The starting design was an antibody Fv whose heavy chain (HC) and light chain (LC) both rested on a largely acidic patch of loops and strands in an EfeO-type cupredoxin-like domain-containing protein from Pseudomonadota. All structures and binding outcomes here were computed, not measured.

Target: MRDTTGVSRMRFVSVVSPLWLAACVFVPHAQAQDPVHLEVRDHHFTPDHFTVPAGQRFLIVLDNHDDTTDEFESYDLKFEKIVVPGGTITVHAGPLHPGTYKFFDDYHPDQATGTVTVTQEP

Starting design: VH: EVQLVQSGAEVKKPGSSVKVSCKASGGTFSKDVYSWVRQAPGQGLEWMGGIFPGLDTINYAQKFQGRVTITADESTSTAYMELSSLRSEDTAVYYCARLFLREDEGGTSWGQGTLVTVSS VL: NFMLTQPHSVSESPGKTVTISCTRSSGSISGKYIYWYQQRPGSAPTTVIYRNDKRPSGVPDRFSGSIDSSSNSASLTISGLKTEDEADYYCQSQDYSTFRSVFGGGTKLTVL

Folding the sequences together gives this model.
């Protein structure tokens, strides 16, 4: 009944490992911008101006309501994409510094123009 | 001056192939449509097919499907049309036509034409 | 599939007006663009009307194009007719989605 525990001799070498404090670096989440929707109709963009915050990537979705092929182009935003009649395209833009950036339809460049204003985030 | 310059006339035997070139100058090659249109002696204009390099879109008239191949080389601003299994009824002048999609560029520019004669 | 039907020939005197018709056999003509080409003997075609009613630079304003949805047809009208207008004239329907084309059979214009 009731036994006395025999002493086990085990030598443990205490190794003091430096505990790496894994500093959880909080990387702020860049808030995703909702897609910006545009259309071209009668050789005009609607809207022909919109605003996005600086430092974020965003999508522009363009619907072509013309009965001709159009081209969504911006030197400032660095995209160029052809859209057939009744078609829909998506372009990627940003991140951008604050400022005003132009876009146009290269097949109707005197009529179909617009701008993006990029604002400083609060 | 002609903005589209085609390769010279060719005489071919039945059953062979012909490849006609069309070099474009001016504007941006990939932003326009290049069509091939033929005209047999005393006949009207017949659309064979076309290519839009900016969308990688190629379409052929049903009559020529399987015999015609249309390609484009953006580095040389040149469109090509190859017609295989030639017959005597393929004797025609072959035109390339550049459809300007930009509204202010005046519609369509035509090459000078390439006479292809198919005879034994 | 559809056809574009043109009169085989037309003739008119210098100074007068001629109209060349281009009738679409099926589907609406108002959904596509119509082009008109002039071809003189031994020469490549040249554009006289694009996108229904527009003139390229250098084409005289006596050339005009129109669309009539009720007859499903396009027309090329040449006023103040000159002997140099004697040529073959072709209409073309251009699809901007597929970039496929259909040509009319052509019309020989004789200026007497």
């Amino acid at each position: 009944m009731r036994d006395t525990t025999g002493v086990s001799r085990m030598r443990f070498v205490s190794v003091v490992s430096p505990l790496w404090l894994a500093a959880c670096v909080f990387v702020p989440h860049a808030q995703a911008q909702d897609p910006v929707h545009l259309e071209v109709r009668d050789h005009h963009f609607t809207p022909d101006h919109f605003t996005v915050p600086a430092g974020q990537r965003f999508l522009i979705v363009l619907d072509n309501h013309d009965d001709t092929t159009d081209e969504f182009e911006s030197y400032d935003l660095k995209f160029e994409k052809i859209v057939v009649p009744g078609g829909t395209i998506t372009v990627h833009a940003g991140p951008l510094h604050p400022g005003t950036y132009k876009f146009f339809d290269d097949y109707h460049p005197d009529q179909a123009t617009g701008t993006v204003t990029v604002t400083q985030e609060p | 001056e002609v903005q589209l310059v085609q390769s010279g006339a060719e005489v071919k035997k039945p059953g062979s192939s012909v490849k006609v070139s069309c070099k474009a100058s001016g504007g941006t090659f990939s932003k326009d449509v290049y069509s091939w249109v033929r005209q047999a002696p005393g006949q009207g204009l017949e659309w064979m097919g076309g290519i839009f390099p900016g969308l990688d879109t190629i379409n052929y008239a049903q009559k020529f499907q399987g015999r015609v191949t249309i390609t484009a080389d953006e580095s040389t601003s040149t469109a090509y049309m190859e017609l295989s299994s030639l017959r005597s009824e393929d004797t025609a002048v072959y035109y390339c036509a550049r459809l300007f999609l930009r509204e202010d560029e005046g519609g369509t520019s035509w090459g000078q034409g390439t006479l292809v004669t198919v005879s034994s | 599939n559809f056809m574009l039907t043109q009169p085989h020939s037309v003739s008119e005197s210098p100074g007068k007006t001629v109209t060349i018709s281009c009738t679409r056999s099926s589907g609406s003509i108002s959904g596509k663009y119509i082009y008109w080409y002039q071809q003189r003997p031994g020469s490549a075609p040249t554009t006289v009307i694009y996108r229904n009613d527009k003139r390229p630079s250098g084409v005289p304003d006596r050339f005009s194009g129109s669309i009539d949805s009720s007859s499903n047809s396009a027309s090329l009208t040449i006023s103040g007719l000159k002997t140099e207008d004697e040529a073959d004239y072709y209409c073309q329907s251009q699809d901007y989605s597929t970039f496929r084309s259909v040509f009319g059979g052509g019309t020989k214009l004789t200026v007497l």

Numbering runs sequentially along each chain, and residues without an HC or LC label belong to the target. HC K31 formed salt bridges with E71, E73, E80 and D106, while HC F52 and HC L55 leaned on I82. The third HC binding loop, CDR-H3, ran along the target loop around Y107. LC Y33 and LC Y96 met the loop containing D67, T68 and T69. Each mutant was compared with the parent sequence, the best design up to that point.

LC Y33W replaced a tyrosine that hydrogen-bonded to D67 and lay against D67 and T68. The mutant was a poorer predicted binder and was dropped. It could not be placed reliably on the target, so its contacts were unknown. The larger indole may have fitted badly beside this loop.

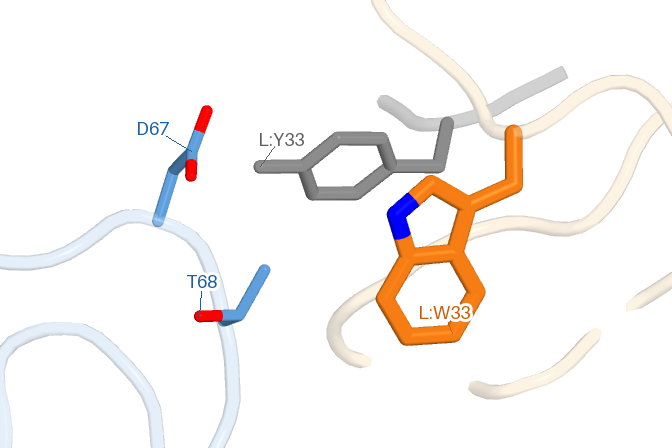
LC Y33W beside target D67 and T68, with the old side chain in gray, the new one in orange and target residues in blue. Dashes in these pictures mark polar contacts in a single prediction; a bond that most other predictions lack is treated as absent in the text.

HC R102S and LC Y96F came together. The arginine had formed a salt bridge with D106 and touched Y107 and P109; the tyrosine had touched T68 and P85, with a backbone hydrogen bond to T69. The pair made a poorer predicted binder, and the parent sequence stayed. No dependable complex emerged. Losing the salt bridge was a plausible cost, but neither mutation could be blamed separately.

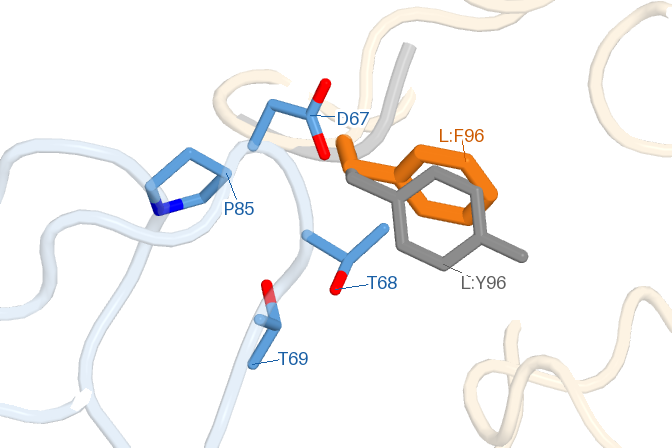
LC Y96F with target D67, T68, T69 and P85.

LC Y96R exchanged that same tyrosine, next to T68, T69 and P85, for arginine. This gave a better predicted binder, which became the parent sequence. LC R96 lay against D67 and formed a salt bridge with it, LC S97 gained contact with P85, and LC Y33 lost its hold on D67. The exposed carboxylate probably suited a positive partner better than a neutral hydroxyl.

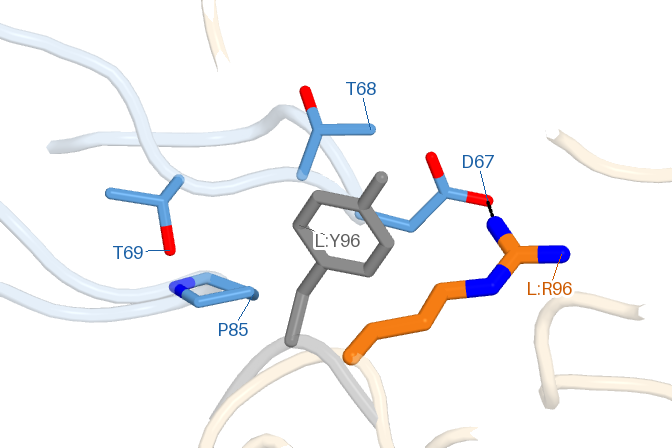
LC Y96R with target D67, T68, T69 and P85.

HC F52L was combined with HC E103M. The phenylalanine had rested on T69 and I82. The glutamate had hydrogen-bonded to H108 and Q111, and its backbone had paired with that of Y107. The result, a poorer predicted binder, was set aside. HC L52 made no lasting contact, while HC M103 kept the backbone bond and still touched H108 but lost the other hydrogen bonds. Either leucine's shorter reach or methionine's lack of a carboxylate could have been responsible.

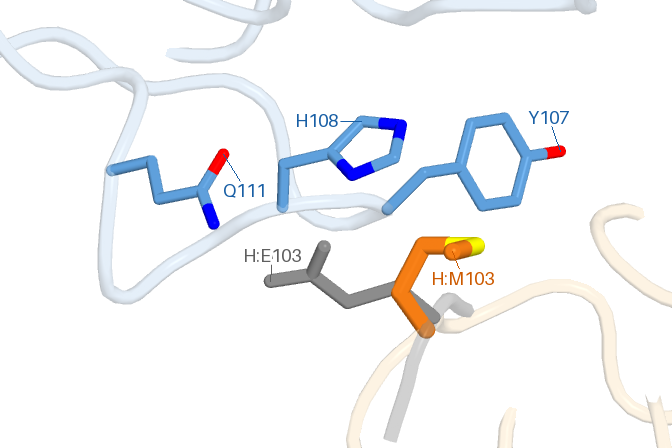
HC E103M with target Y107, H108 and Q111.

HC R102F put an aromatic ring in place of the arginine that paired with D106 and lay along Y107 and P109. It was a far poorer predicted binder and was not kept. Its position on the target was uncertain. In this parent sequence, removing the positive charge may have left CDR-H3 too acidic for the surface it faced.

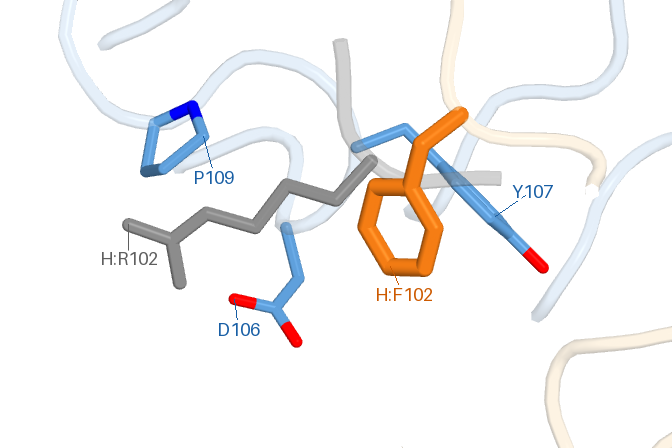
HC R102F with target D106, Y107 and P109.

LC P56A changed a CDR-L2 proline that had no consistent contact with the target. Predicted binding was about the same, and the proline stayed. Alanine made no regular contact either, suggesting that this position contributed little to the interface.

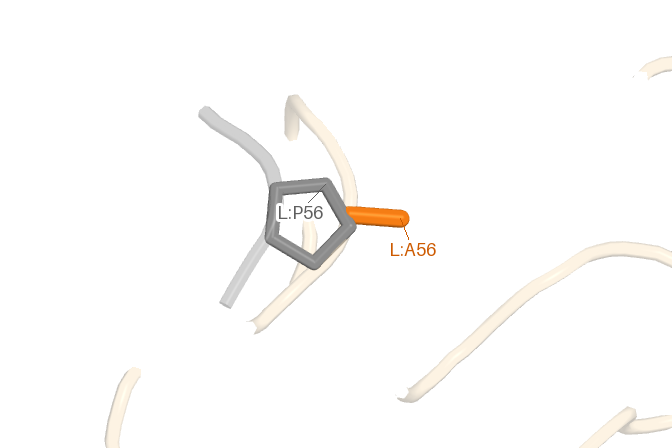
LC P56A, with no target residue near enough to be drawn.

LC R96I replaced the arginine paired with D67 by a branched hydrocarbon side chain. A far poorer predicted binder resulted, so the arginine remained. There was no trustworthy structure to inspect, but isoleucine cannot form a salt bridge and probably left D67 without a suitable partner.

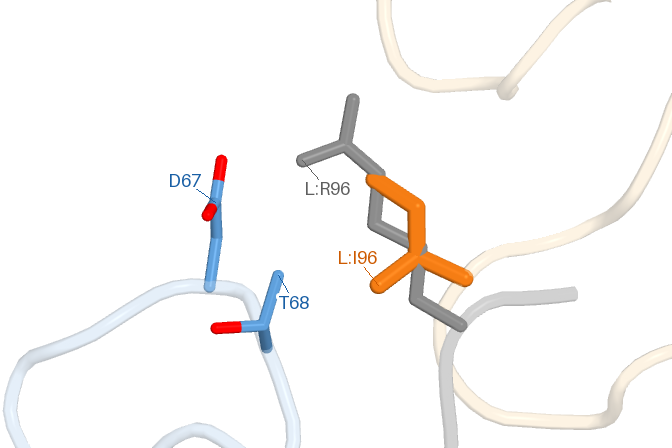
LC R96I with target D67 and T68.

LC R51S removed a CDR-L2 arginine that had no stable target partner. The mutant was neither a better nor a poorer predicted binder and was not carried forward. The Fv shifted on the target, although serine also stayed out of steady contact. Apparently, not every positive charge on the binder mattered.

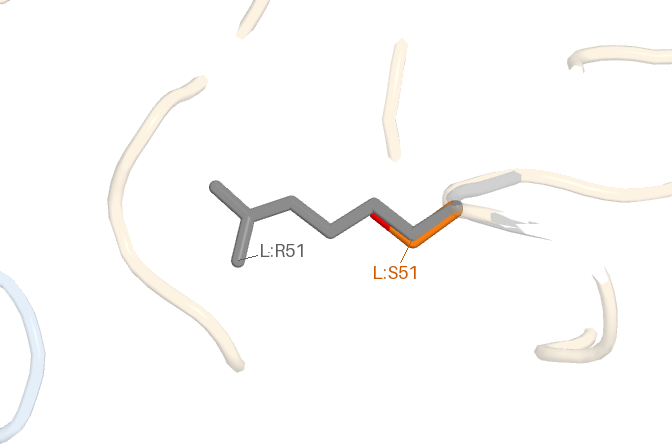
LC R51S, with the old binder superimposed on the new pose and no target residue near enough to be drawn.

HC R102A cut the arginine touching D106, Y107 and P109 back to a methyl group. This was a poorer predicted binder, and the parent sequence stood. Alanine reached only Y107, and neighboring HC E103 lost its hydrogen bonds to the Y107 backbone and H108. A close approach between the like charges of HC D104 and target D110 also disappeared, but that relief seemingly did not offset the looser loop contacts.

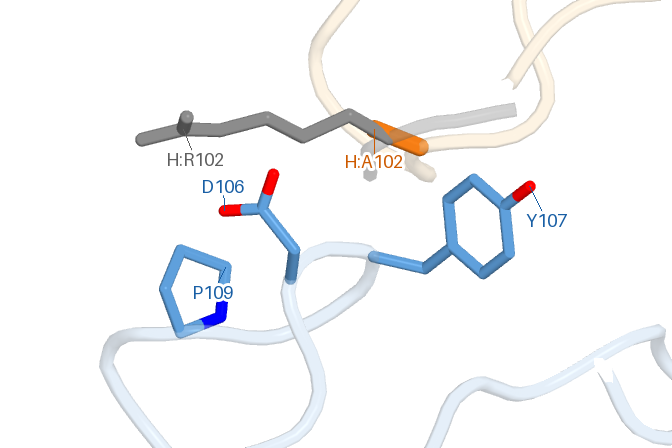
HC R102A with target D106, Y107 and P109.

LC P56A and LC R96D together changed the noncontacting proline and reversed the charge facing D67. The mutant was a far poorer predicted binder and was discarded. Its binding arrangement could not be settled. Since LC P56A alone had made little difference, the likely cause was LC R96D, which would trade attraction to D67 for repulsion.

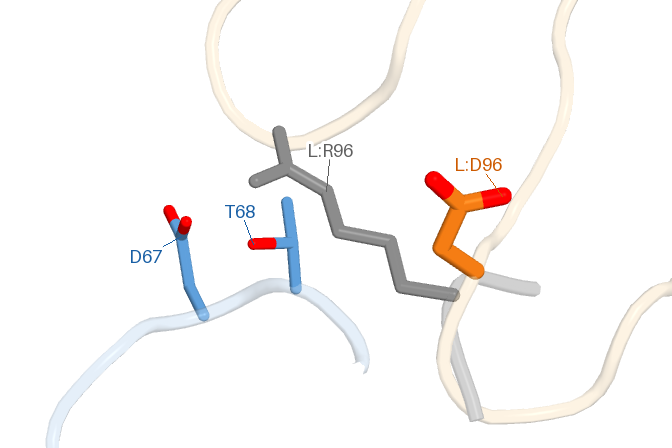
LC R96D with target D67 and T68.

LC Y33D replaced a tyrosine that by now touched only T68. It yielded a better predicted binder and joined LC Y96R in the parent sequence. The aspartate had no persistent target contact, so the contacts did not explain the gain. A preference for less bulk would fit both this result and the tryptophan mutant, although they came from different parent sequences.

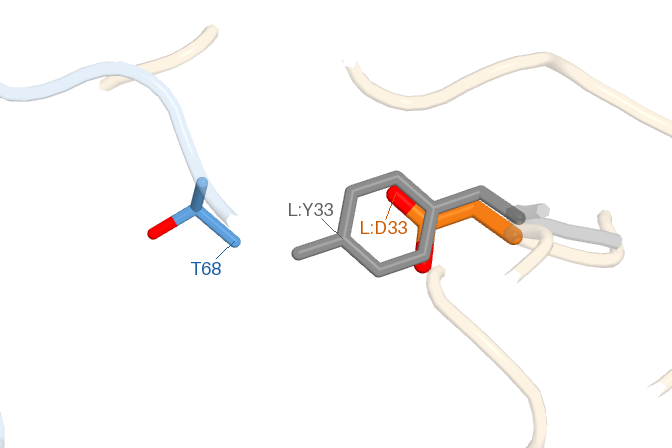
LC Y33D with target T68.

HC R102A and LC R96Y replaced the arginines paired with D106 and D67, respectively. Together they produced a far poorer predicted binder, and neither was kept. The complex could not be modelled with confidence. Earlier single mutants had favored arginine over each replacement, so the loss of both salt bridges probably contributed.

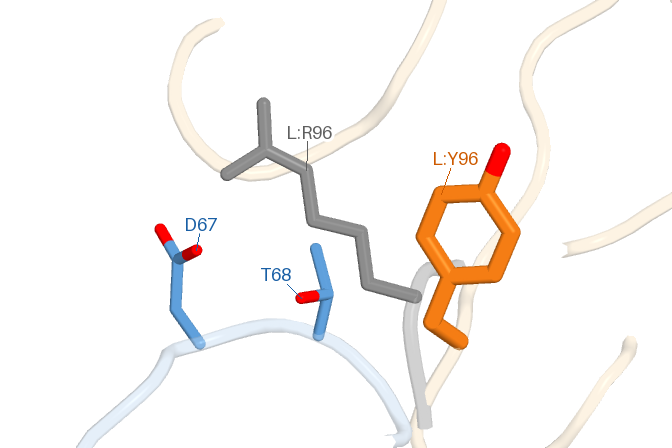
LC R96Y with target D67 and T68, the mutant superimposed on the earlier design's pose.

HC R102F was paired with HC E105K. The arginine had contacted D106, Y107 and P109, whereas the glutamate had no regular target partner. This mutant was a better predicted binder, and both mutations entered the parent sequence. HC F102 lay against D106 and Y107, while HC K105 made no lasting contact. HC K31 gained packing against E71 and LC S97 against V84, but HC E103 lost its hydrogen bonds to Y107, H108 and Q111. The lysine may have offset the loop's lost positive charge, allowing a ring that had fared badly alone. However, LC Y33D was also present this time and HC E105K was never tested separately, so no single mutation could take the credit.

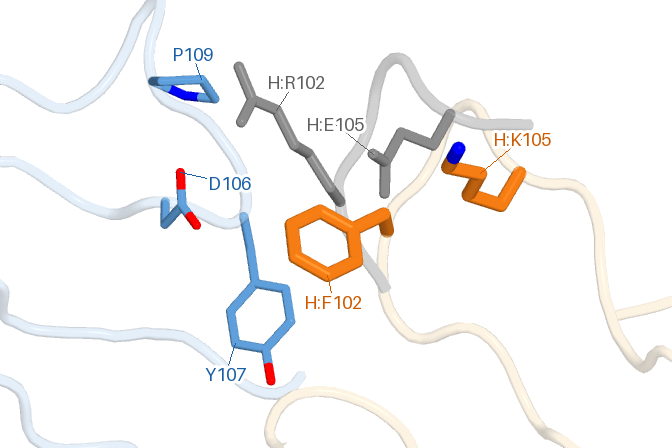
HC R102F and HC E105K with target D106, Y107 and P109.

HC K31R changed the lysine that bridged E71, E73, E80 and D106 and made a backbone hydrogen bond to Y107. Despite keeping the charge, it was a far poorer predicted binder, and the lysine stayed. No reliable placement was found. The acidic cluster may have accommodated lysine's compact ammonium group much more easily than arginine's broad, flat guanidinium.

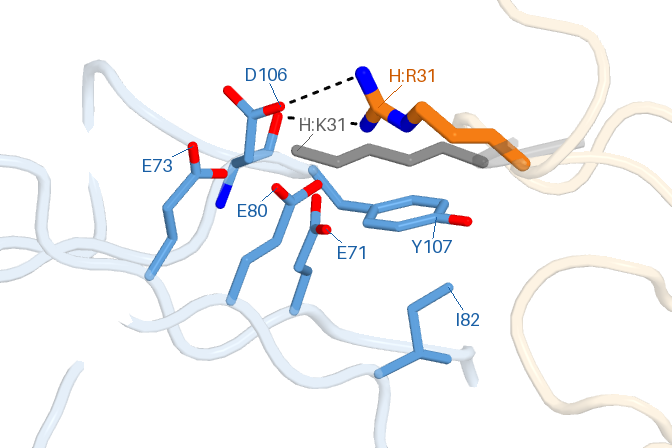
HC K31R with target E71, E73, E80, I82, D106 and Y107.

The best design carried HC R102F, HC E105K, LC Y33D and LC Y96R. It was a far better predicted binder than the starting design, and its interface was modelled with moderate confidence.

Final design: VH: EVQLVQSGAEVKKPGSSVKVSCKASGGTFSKDVYSWVRQAPGQGLEWMGGIFPGLDTINYAQKFQGRVTITADESTSTAYMELSSLRSEDTAVYYCARLFLFEDKGGTSWGQGTLVTVSS VL: NFMLTQPHSVSESPGKTVTISCTRSSGSISGKDIYWYQQRPGSAPTTVIYRNDKRPSGVPDRFSGSIDSSSNSASLTISGLKTEDEADYYCQSQDRSTFRSVFGGGTKLTVL

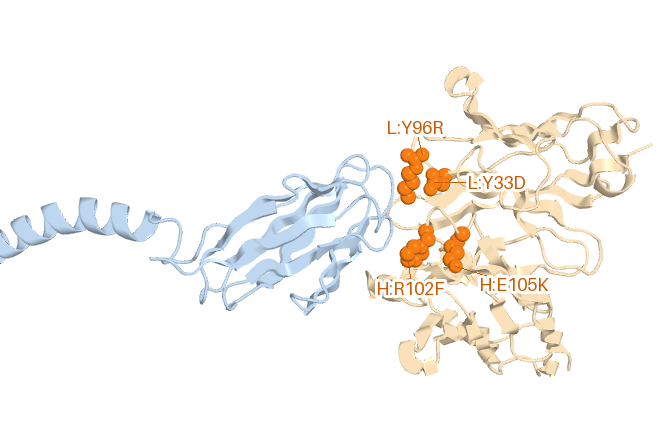
The whole final complex, with the target in pale blue, the binder in pale orange and side chains that differ from the start as orange spheres.

Overall, the predictions favored precisely placed positive charges: lysine at HC 31 for the cluster of E71, E73, E80 and D106, and arginine at LC 96 for D67. Hydrophobic side chains supplied much of the remaining interface, with HC F52 and HC L55 on I82, HC F52 and HC L101 on T69, and HC L101 and HC F102 on Y107. The small, polar LC S97 touched V84 and hydrogen-bonded to the P85 backbone. HC 102 did best with a large side chain reaching D106 and Y107, either arginine or, alongside HC K105 and LC D33, phenylalanine. At LC 33, aspartate was preferred once LC R96 was in place.

The predictions disfavored arginine at HC 31, neutral or acidic residues at LC 96, tryptophan at LC 33, and the combination of HC F52L with HC E103M. They also argued against shrinking HC 102 or removing its charge without accompanying changes.